Student: The target is the bacterial small ribosomal subunit protein bS18: MKRDRRRSRRRVCSFCVDKVEHVDYKDVGKLRRYITERGKILPRRISGNCAKHQRQVTIAIKRARMIALLPYTAE

The starting design is an antibody Fv: VH: QVQLVQSGAEVKKPGSSVKVSCKASGYTFTKYTIHWVRQAPGQGLEWMGWIAIIFDDTQYNEKFKGRVTITADKSTSTAYMELSSLRSEDTAVYYCARFTRRPYYWGQGTTVTVSS VL: DIQMTQSPSSLSASVGDRVTITCKASQNISSALAWYQQKPGKAPKSLISSASRLQSGVPSRFSGSGSGTDFTLTISSLQPEDFATYFCQQYYISRLTFGQGTKVEIK

Modelled complex:
């Protein structure tokens, strides 16, 4: 009897694929991919980012919010 | 309302410099960015650079090879773009703009004419 | 650098025509694309952001589509006030670049 294994999907960190050393807060179009329509930062399990790049993305988004390039969370 | 009001037209000689001002009103100046874009007669739009005012962080189009300097005076809510070593091909309308996620606001433009 | 190539460079059209302008990016920019309208002697006006998001006060005859590298601006029924030059612009990276423009002229 063949066991049915859950389908495993691993999201690949796009920043690692592109060999990004530092996430630039000025690149708002790239960062827009990591926030929801309501402006919430995507959690790592959804973004697929590695831990290092997820930290960088979070910092970059927060900086971009300070200069109105990206939204804060909305209701 | 958000307004970006630029300094008046300038006529300059080759080799000199020009400094265009962009006075912002109707919003908190330091919370936003200012971009500079120029347009030569009959030509398209050319991005020159920008400043993130609160961070005093700038980035420039390498085409200008360090001839452009963008600054901001927080006390007067005024951004500046200085272009040095002027050439005839620098004749253009120079715009400041507040590019955010939305909406985008543009200054009225400043005509700079470089002629001998 | 991300190069933006528009086509056509110019077109002639009549009131009521459907006009389509394309913009091609030299690399994937996701949906980080804006469209502007510029009339002679005036500053550009924002029409669309995020490839398809119509800006406030822009007539619904304007629409945008596309993702990745290929983007389209469509005017469903051209009006007299729509004769202008149109630019695309990427903001995927901070070094902004514009398309060369498309002039829409009356036939």
């Amino acid at each position: 009897m063949k066991r049915d294994r859950r389908r495993s999907r691993r999201r690949v960190c796009s920043f690692c694929v592109d060999k990004v050393e530092h996430v630039d807060y000025k690149d708002v179009g790239k960062l827009r991919r990591y926030i929801t329509e309501r402006g919430k930062i995507l959690p790592r399990r959804i973004s697929g980012n590695c831990a290092k790049h997820q930290r960088q993305v979070t910092i970059a988004i927060k900086r971009a919010r300070m200069i109105a390039l990206l939204p804060y969370t909305a209701e | 309302q958000v307004q970006l009001v630029q300094s008046g037209a300038e006529v300059k000689k080759p080799g000199s410099s020009v400094k265009v001002s962009c006075k912002a009103s109707g919003y908190t100046f330091t919370k936003y960015t200012i971009h500079w874009v120029r347009q030569a007669p009959g030509q398209g739009l050319e991005w020159m650079g920008w400043i993130a005012i609160i961070f005093d962080d700038t980035q420039y189009n390498e085409k200008f090879k360090g001839r452009v300097t963008i600054t901001a005076d927080k006390s007067t809510s005024t951004a500046y773009m200085e272009l040095s070593s002027l050439r005839s091909e620098d004749t253009a309308v120079y715009y400041c703009a507040r590019f955010t996620r939305r909406p985008y606001y543009w200054g009225q433009g400043t005509t700079v004419t470089v002629s001998s | 650098d991300i190069q933006m190539t528009q086509s056509p460079s110019s077109l002639s059209a009549s009131v009521g025509d459907r006009v389509t302008i394309t913009c091609k990016a030299s690399q994937n920019i996701s949906s980080a694309l804006a469209w502007y309208q510029q009339k002679p002697g005036k500053a550009p006006k924002s029409l669309i952001s995020s490839a398809s998001r119509l800006q406030s006060g822009v007539p619904s005859r304007f629409s945008g589509s596309g993702s990745g590298t290929d983007f389209t601006l469509t005017i469903s029924s051209l009006q007299p006030e729509d004769f202008a030059t149109y630019f695309c612009q990427q903001y995927y990276i901070s070094r902004l670049t514009f398309g060369q423009g498309t002039k829409v002229e009356i036939k």

How does it sit?

Tutor: All structures and binding effects here come from computation, not measurement. H: and L: mark the antibody's heavy and light chains, each numbered sequentially; unprefixed residues are the target's. The heavy loops cover Tyr25, Lys26, Arg63 and the largely hydrophobic stretch from Met66 to Pro71. The third light loop lies along Lys26 to Lys30.

Student: The first candidate combines H:Thr33 to Asn and L:Ser94 to Lys. The threonine rests on Ile67, while the serine touches Lys26 and hydrogen-bonds to Asp27. What happens?

Tutor: The pair is strongly disfavored by the calculation, and no reliable pose emerges. A polar amide beside Ile67 or a positive charge beside Lys26 could be responsible.

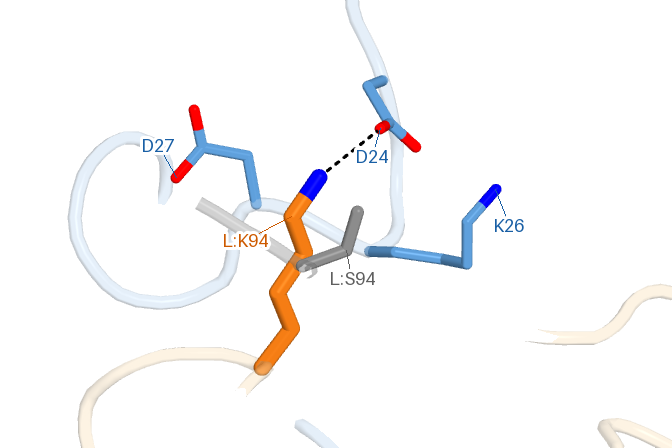
L:Ser94 to Lys near Asp24, Lys26 and Asp27, with the old side chain gray, the new one orange and target residues blue. Only one of the repeated predictions is pictured each time, with dashes for its possible hydrogen bonds; the text goes by what most predictions agree on, which may be fewer bonds.

Student: What about L:Ser30 to Arg with L:Tyr92 to Phe? The serine has no stable contact; the tyrosine meets Gly29 and Lys30.

Tutor: The model sees essentially no change, so the starting design remains the template, the best so far. Both new residues hydrogen-bond with Arg32, and the phenylalanine lies against it and Gly29. Lost contacts with Lys30 and between H:Thr33 and Ile67 may offset this.

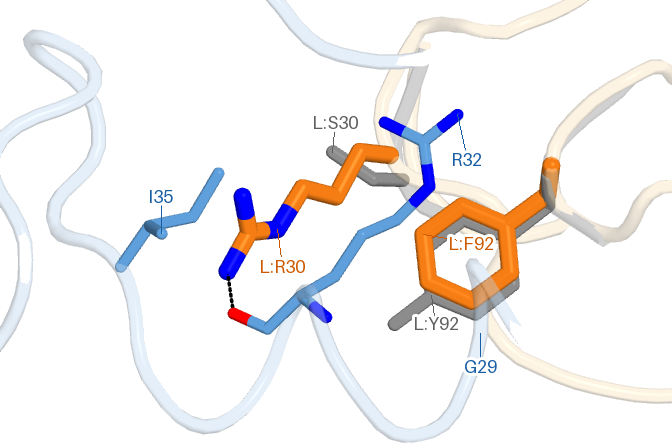
L:Tyr92 to Phe and L:Ser30 to Arg near Gly29, Arg32 and Ile35, with the old binder overlaid on the new pose.

Student: And H:Thr33 to Leu, at Ile67, together with L:Ala32 to Ser, where alanine grazes Gly29?

Tutor: This candidate is more likely to bind, by the model, and becomes the template. Leucine reaches both Ile67 and Leu69, while the serine makes no lasting contact. The pose shifts: H:Tyr32 leaves Ala68, and hydrogen bonds form from H:Thr58 to Lys26, H:Arg101 to Met66 and L:Tyr92 to Arg32. Better hydrophobic packing is plausible, though neither mutation is isolated.

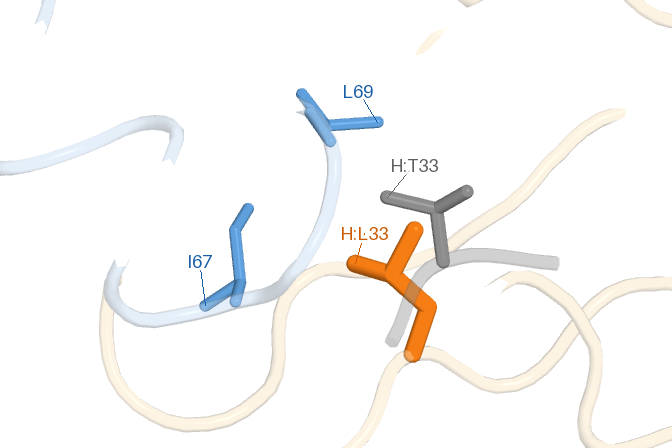
H:Thr33 to Leu beside Ile67 and Leu69.

Student: H:Phe55 sits against Tyr25, Arg63, Met66 and Ile67. How does H:Phe55 to Tyr fare?

Tutor: It is neither favored nor disfavored, so phenylalanine stays. Tyrosine gains a hydrogen bond to the Arg63 backbone but loses Met66, apparently an even trade.

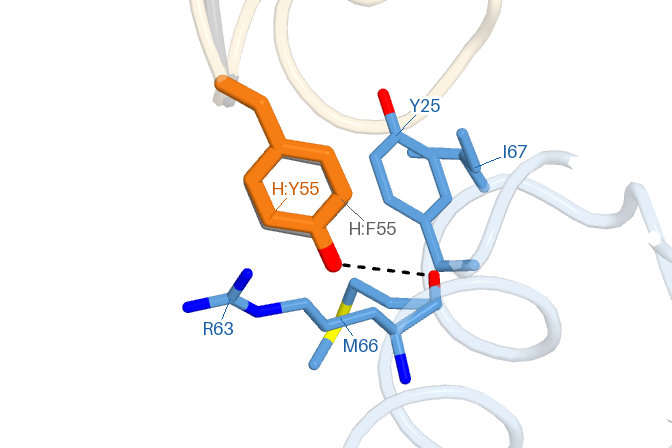
H:Phe55 to Tyr among Tyr25, Arg63, Met66 and Ile67.

Student: H:Ala52 only brushes Tyr25 and Ile67. What does H:Ala52 to Asp do?

Tutor: By the model, it is far less likely to bind. Aspartate hydrogen-bonds to Tyr25 and touches Ile67, but the H:Thr58 bond to Lys26 and the H:Arg101 bond to Met66 disappear. A larger, charged group probably fits poorly beside Ile67.

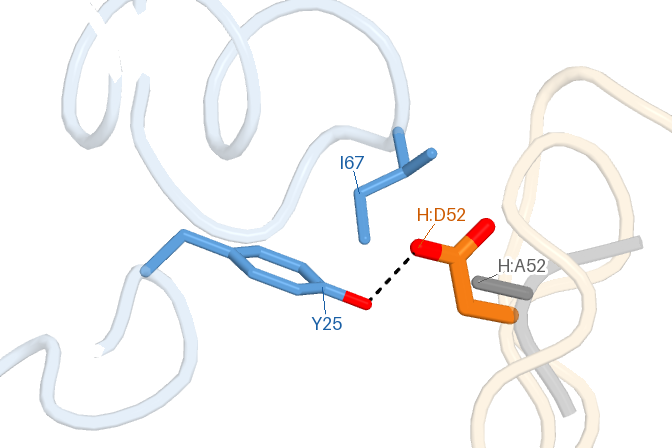
H:Ala52 to Asp beside Tyr25 and Ile67.

Student: L:Ser94 now bonds to the Lys26 backbone and touches Leu69. What about L:Ser94 to Asp?

Tutor: The calculation rates it about level, and serine is kept. Aspartate lies against both residues but loses the hydrogen bond and forms no salt bridge with Lys26, so its charge seems to add little.

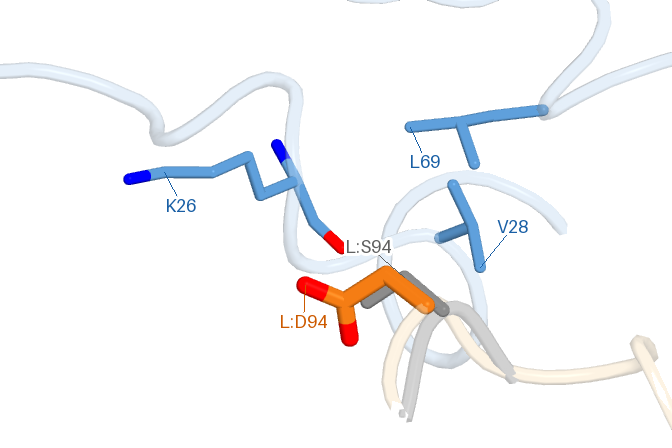
L:Ser94 to Asp near Lys26, Val28 and Leu69.

Student: Take H:Arg101 to Phe with L:Tyr92 to Met. The arginine bonds to the Met66 backbone and touches Ala68; the tyrosine lies on Arg32 and bonds to it.

Tutor: Together they are disfavored. Phenylalanine covers Ala68, Leu70 and Pro71, methionine keeps the Arg32 contacts, and L:Ser94 leaves Leu69. Losing arginine's hydrogen bond may matter, but either mutation could carry the cost.

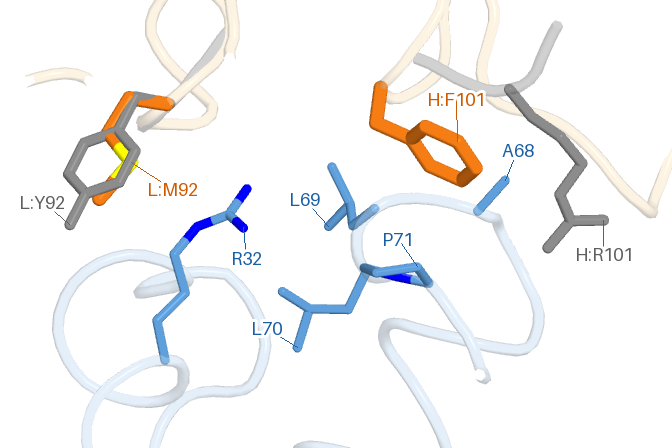
H:Arg101 to Phe and L:Tyr92 to Met near Arg32 and Ala68 to Pro71, with the old binder overlaid on the new pose.

Student: How about H:Leu33 to Gly with H:Asp57 to His? The leucine contacts Ile67 and Leu69, and the aspartate bonds to Tyr25 and forms a salt bridge with Lys26.

Tutor: That candidate is much less likely to bind, by the model, which cannot place it with confidence. Removing both a hydrophobic side chain and a negative charge presumably undermines two anchors at once.

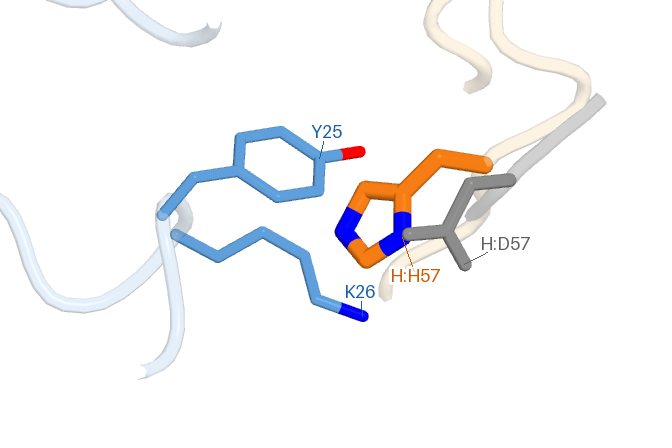
H:Asp57 to His near Tyr25 and Lys26, with the variant overlaid on the earlier pose.

Student: And H:Asp57 to Ser alone, at that same Tyr25 and Lys26 site?

Tutor: The calculation disfavors it. Serine still bonds to Tyr25, and H:Thr100 gains a bond to Ala68, but the salt bridge goes, along with the H:Thr58 bond. This suggests the charge facing Lys26 matters.

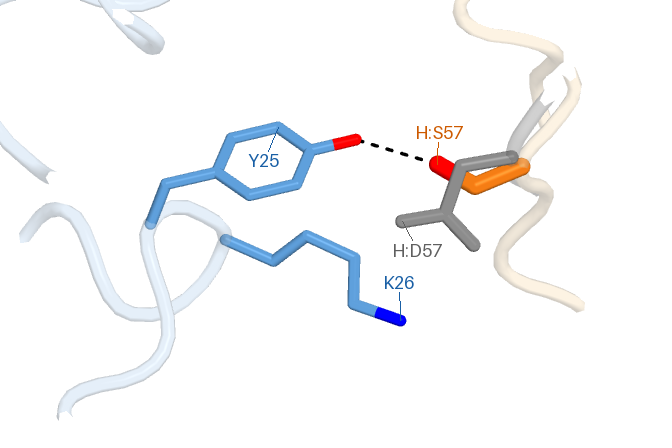
H:Asp57 to Ser beside Tyr25 and Lys26.

Student: What of H:Ile54 to Phe plus L:Tyr92 to Ile? H:Ile54 skims Met66 and Ile67, and the tyrosine holds Arg32.

Tutor: Binding becomes less likely, by the model. Phenylalanine settles on Met66 and isoleucine keeps the Arg32 contacts, yet the H:Thr58 and H:Arg101 hydrogen bonds are lost. The added bulk may displace neighboring loops, though the two effects cannot be separated.

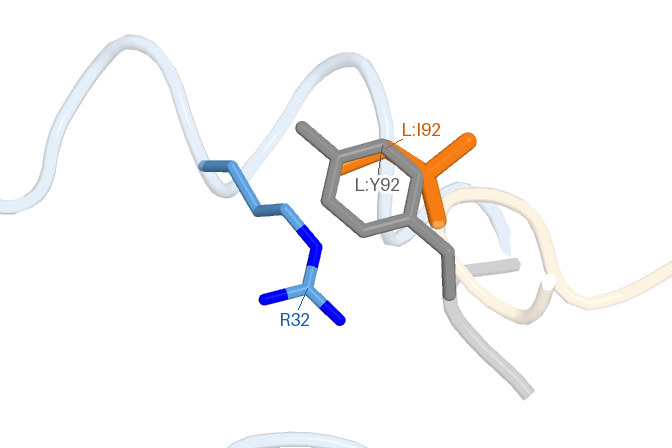
L:Tyr92 to Ile beside Arg32.

Student: Consider H:Leu33 to Phe, where leucine spans Ile67 and Leu69.

Tutor: It is heavily disfavored by the calculation. The ring touches only Ile67, the pose moves, and those same two hydrogen bonds vanish. It is probably too bulky here.

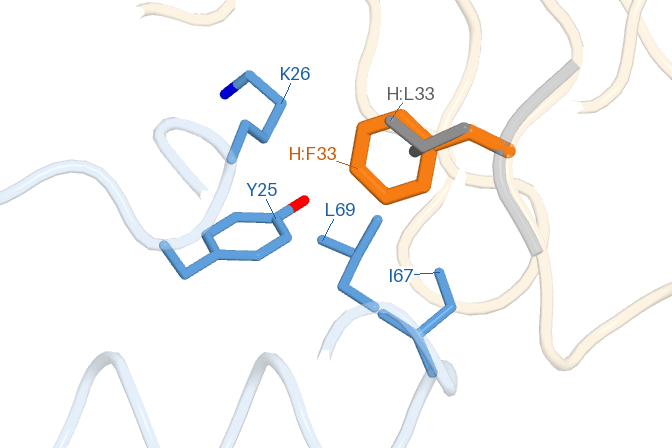
H:Leu33 to Phe near Tyr25, Lys26, Ile67 and Leu69, with the old binder overlaid on the new pose.

Student: L:Ile93 makes only glancing contact with Val28 and Arg32. What about L:Ile93 to Leu?

Tutor: The calculation favors it, making it the new template. Leucine also grazes Gly29, and H:Ala52 now rests on Ile67. Such small contact changes do not clearly explain the gain.

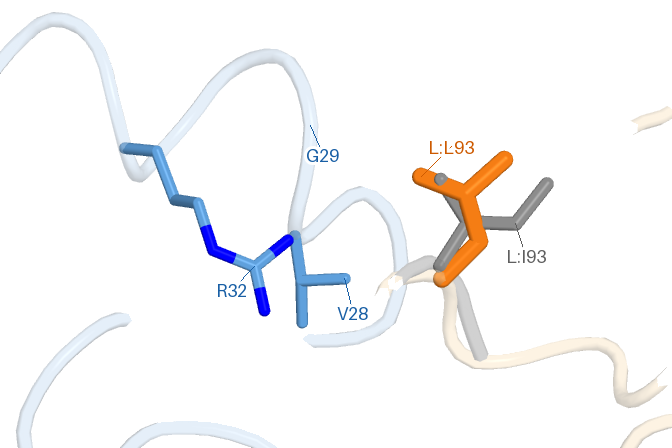
L:Ile93 to Leu near Val28, Gly29 and Arg32.

Student: In this template H:Leu33 contacts Ile67. How does H:Leu33 to Trp compare?

Tutor: It is far less likely to bind, by the model. Tryptophan reaches Ile67 and Leu69 and bonds to the Ile67 backbone, but H:Trp50 loses Leu69, H:Thr58 loses Lys26 and H:Arg101 loses Ala68. Like phenylalanine, it seems to gain bulk at its neighbors' expense.

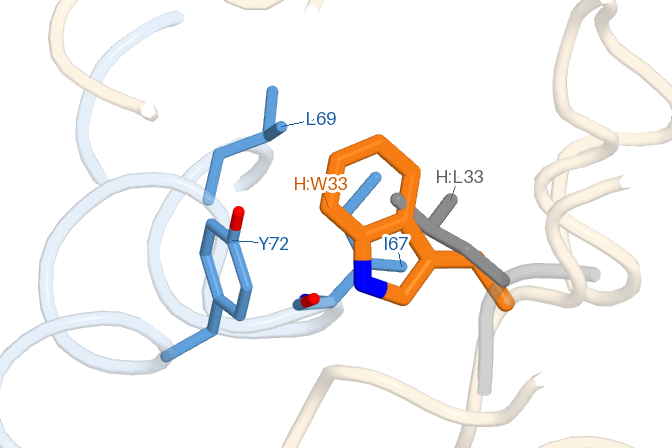
H:Leu33 to Trp near Ile67, Leu69 and Tyr72.

Student: H:Pro103 has no persistent target contact. What happens with H:Pro103 to Glu?

Tutor: This mutation is favored and joins the template. Glutamate makes no steady contact either, but H:Arg101 gains hydrogen bonds to the Ala68 and Leu69 backbones, despite nearing the like-charged Arg32. Replacing proline may let the loop position that arginine better.

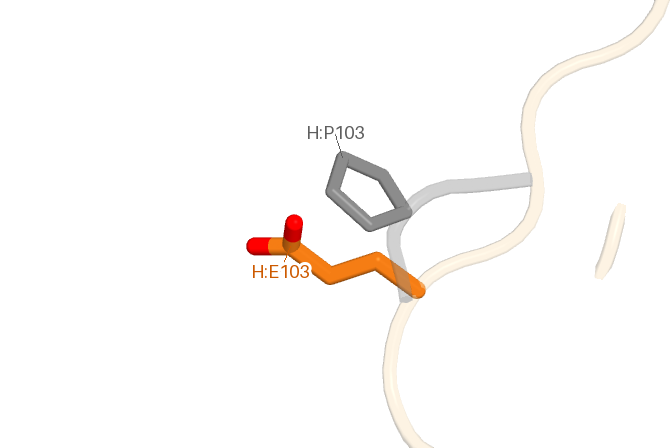
H:Pro103 to Glu, with no target residue close enough to draw.

Student: Besides those bonds, H:Arg101 now lies along Ala68, Leu70 and Pro71 and forms a salt bridge with Glu75. What about H:Arg101 to Lys?

Tutor: Lysine is less likely to bind, by the model. Only the salt bridge survives. Charge alone appears insufficient: arginine's flat guanidinium group offers more hydrogen-bond donors and more packing surface.

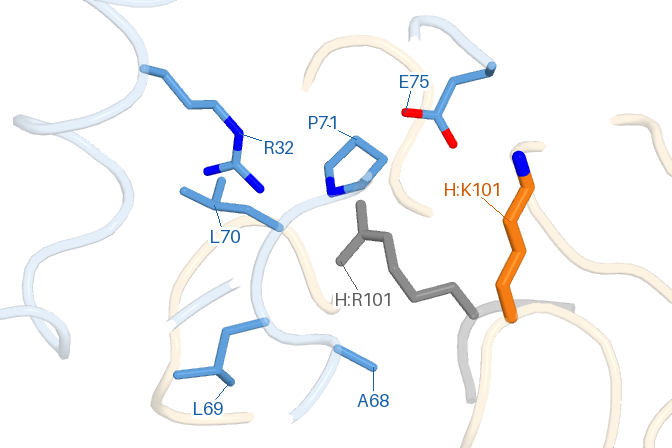
H:Arg101 to Lys near Arg32, Ala68 to Pro71, and Glu75.

Student: And H:Ala52 to Ile, where alanine rests on Ile67?

Tutor: The calculation strongly disfavors it and finds no dependable pose. Since both aspartate and isoleucine fare badly, the likely problem is lack of room.

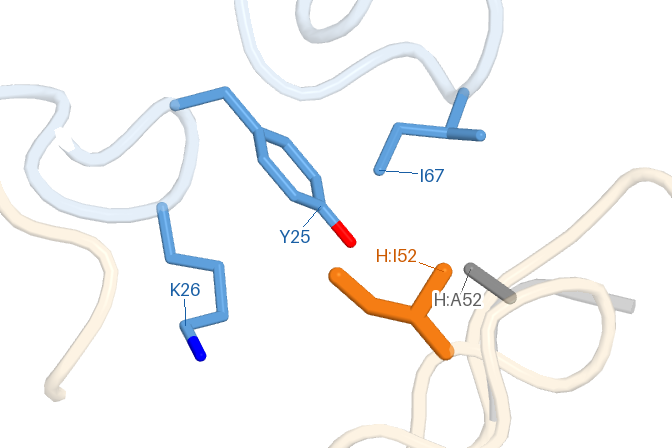
H:Ala52 to Ile near Tyr25, Lys26 and Ile67.

Student: Which design is best overall?

Tutor: The one carrying H:Thr33 to Leu, L:Ala32 to Ser, L:Ile93 to Leu and H:Pro103 to Glu. By the model, it is far more likely to bind than the start, and its interface is confidently predicted.

Its sequence is: VH: QVQLVQSGAEVKKPGSSVKVSCKASGYTFTKYLIHWVRQAPGQGLEWMGWIAIIFDDTQYNEKFKGRVTITADKSTSTAYMELSSLRSEDTAVYYCARFTRREYYWGQGTTVTVSS VL: DIQMTQSPSSLSASVGDRVTITCKASQNISSSLAWYQQKPGKAPKSLISSASRLQSGVPSRFSGSGSGTDFTLTISSLQPEDFATYFCQQYYLSRLTFGQGTKVEIK

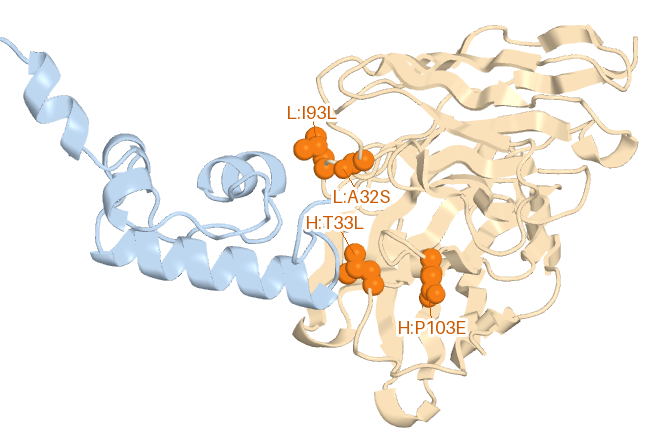
The whole final complex, with the target pale blue, the binder pale orange and side chains that differ from the start as orange spheres.

Student: So what does this target want from a binder?

Tutor: The predictions favor closely fitted hydrophobic packing around Ile67 and Leu69: a mid-sized H:Leu33, a small H:Ala52, and aromatic rings at H:Trp50, which is never varied, and H:55, where phenylalanine or tyrosine serves. They favor the negative H:Asp57 facing Tyr25 and Lys26, and H:Arg101 reaching the Ala68 and Leu69 backbones and Glu75. L:Tyr92 and L:Ser94 hold the edge at Arg32 and Lys26, while L:Leu93 and H:Glu103 seem to help indirectly.

They argue against large rings at H:33, bigger side chains at H:52, and giving up the aspartate at H:57 or the arginine at H:101. A new local contact tends not to pay when it costs the hydrogen bonds around it.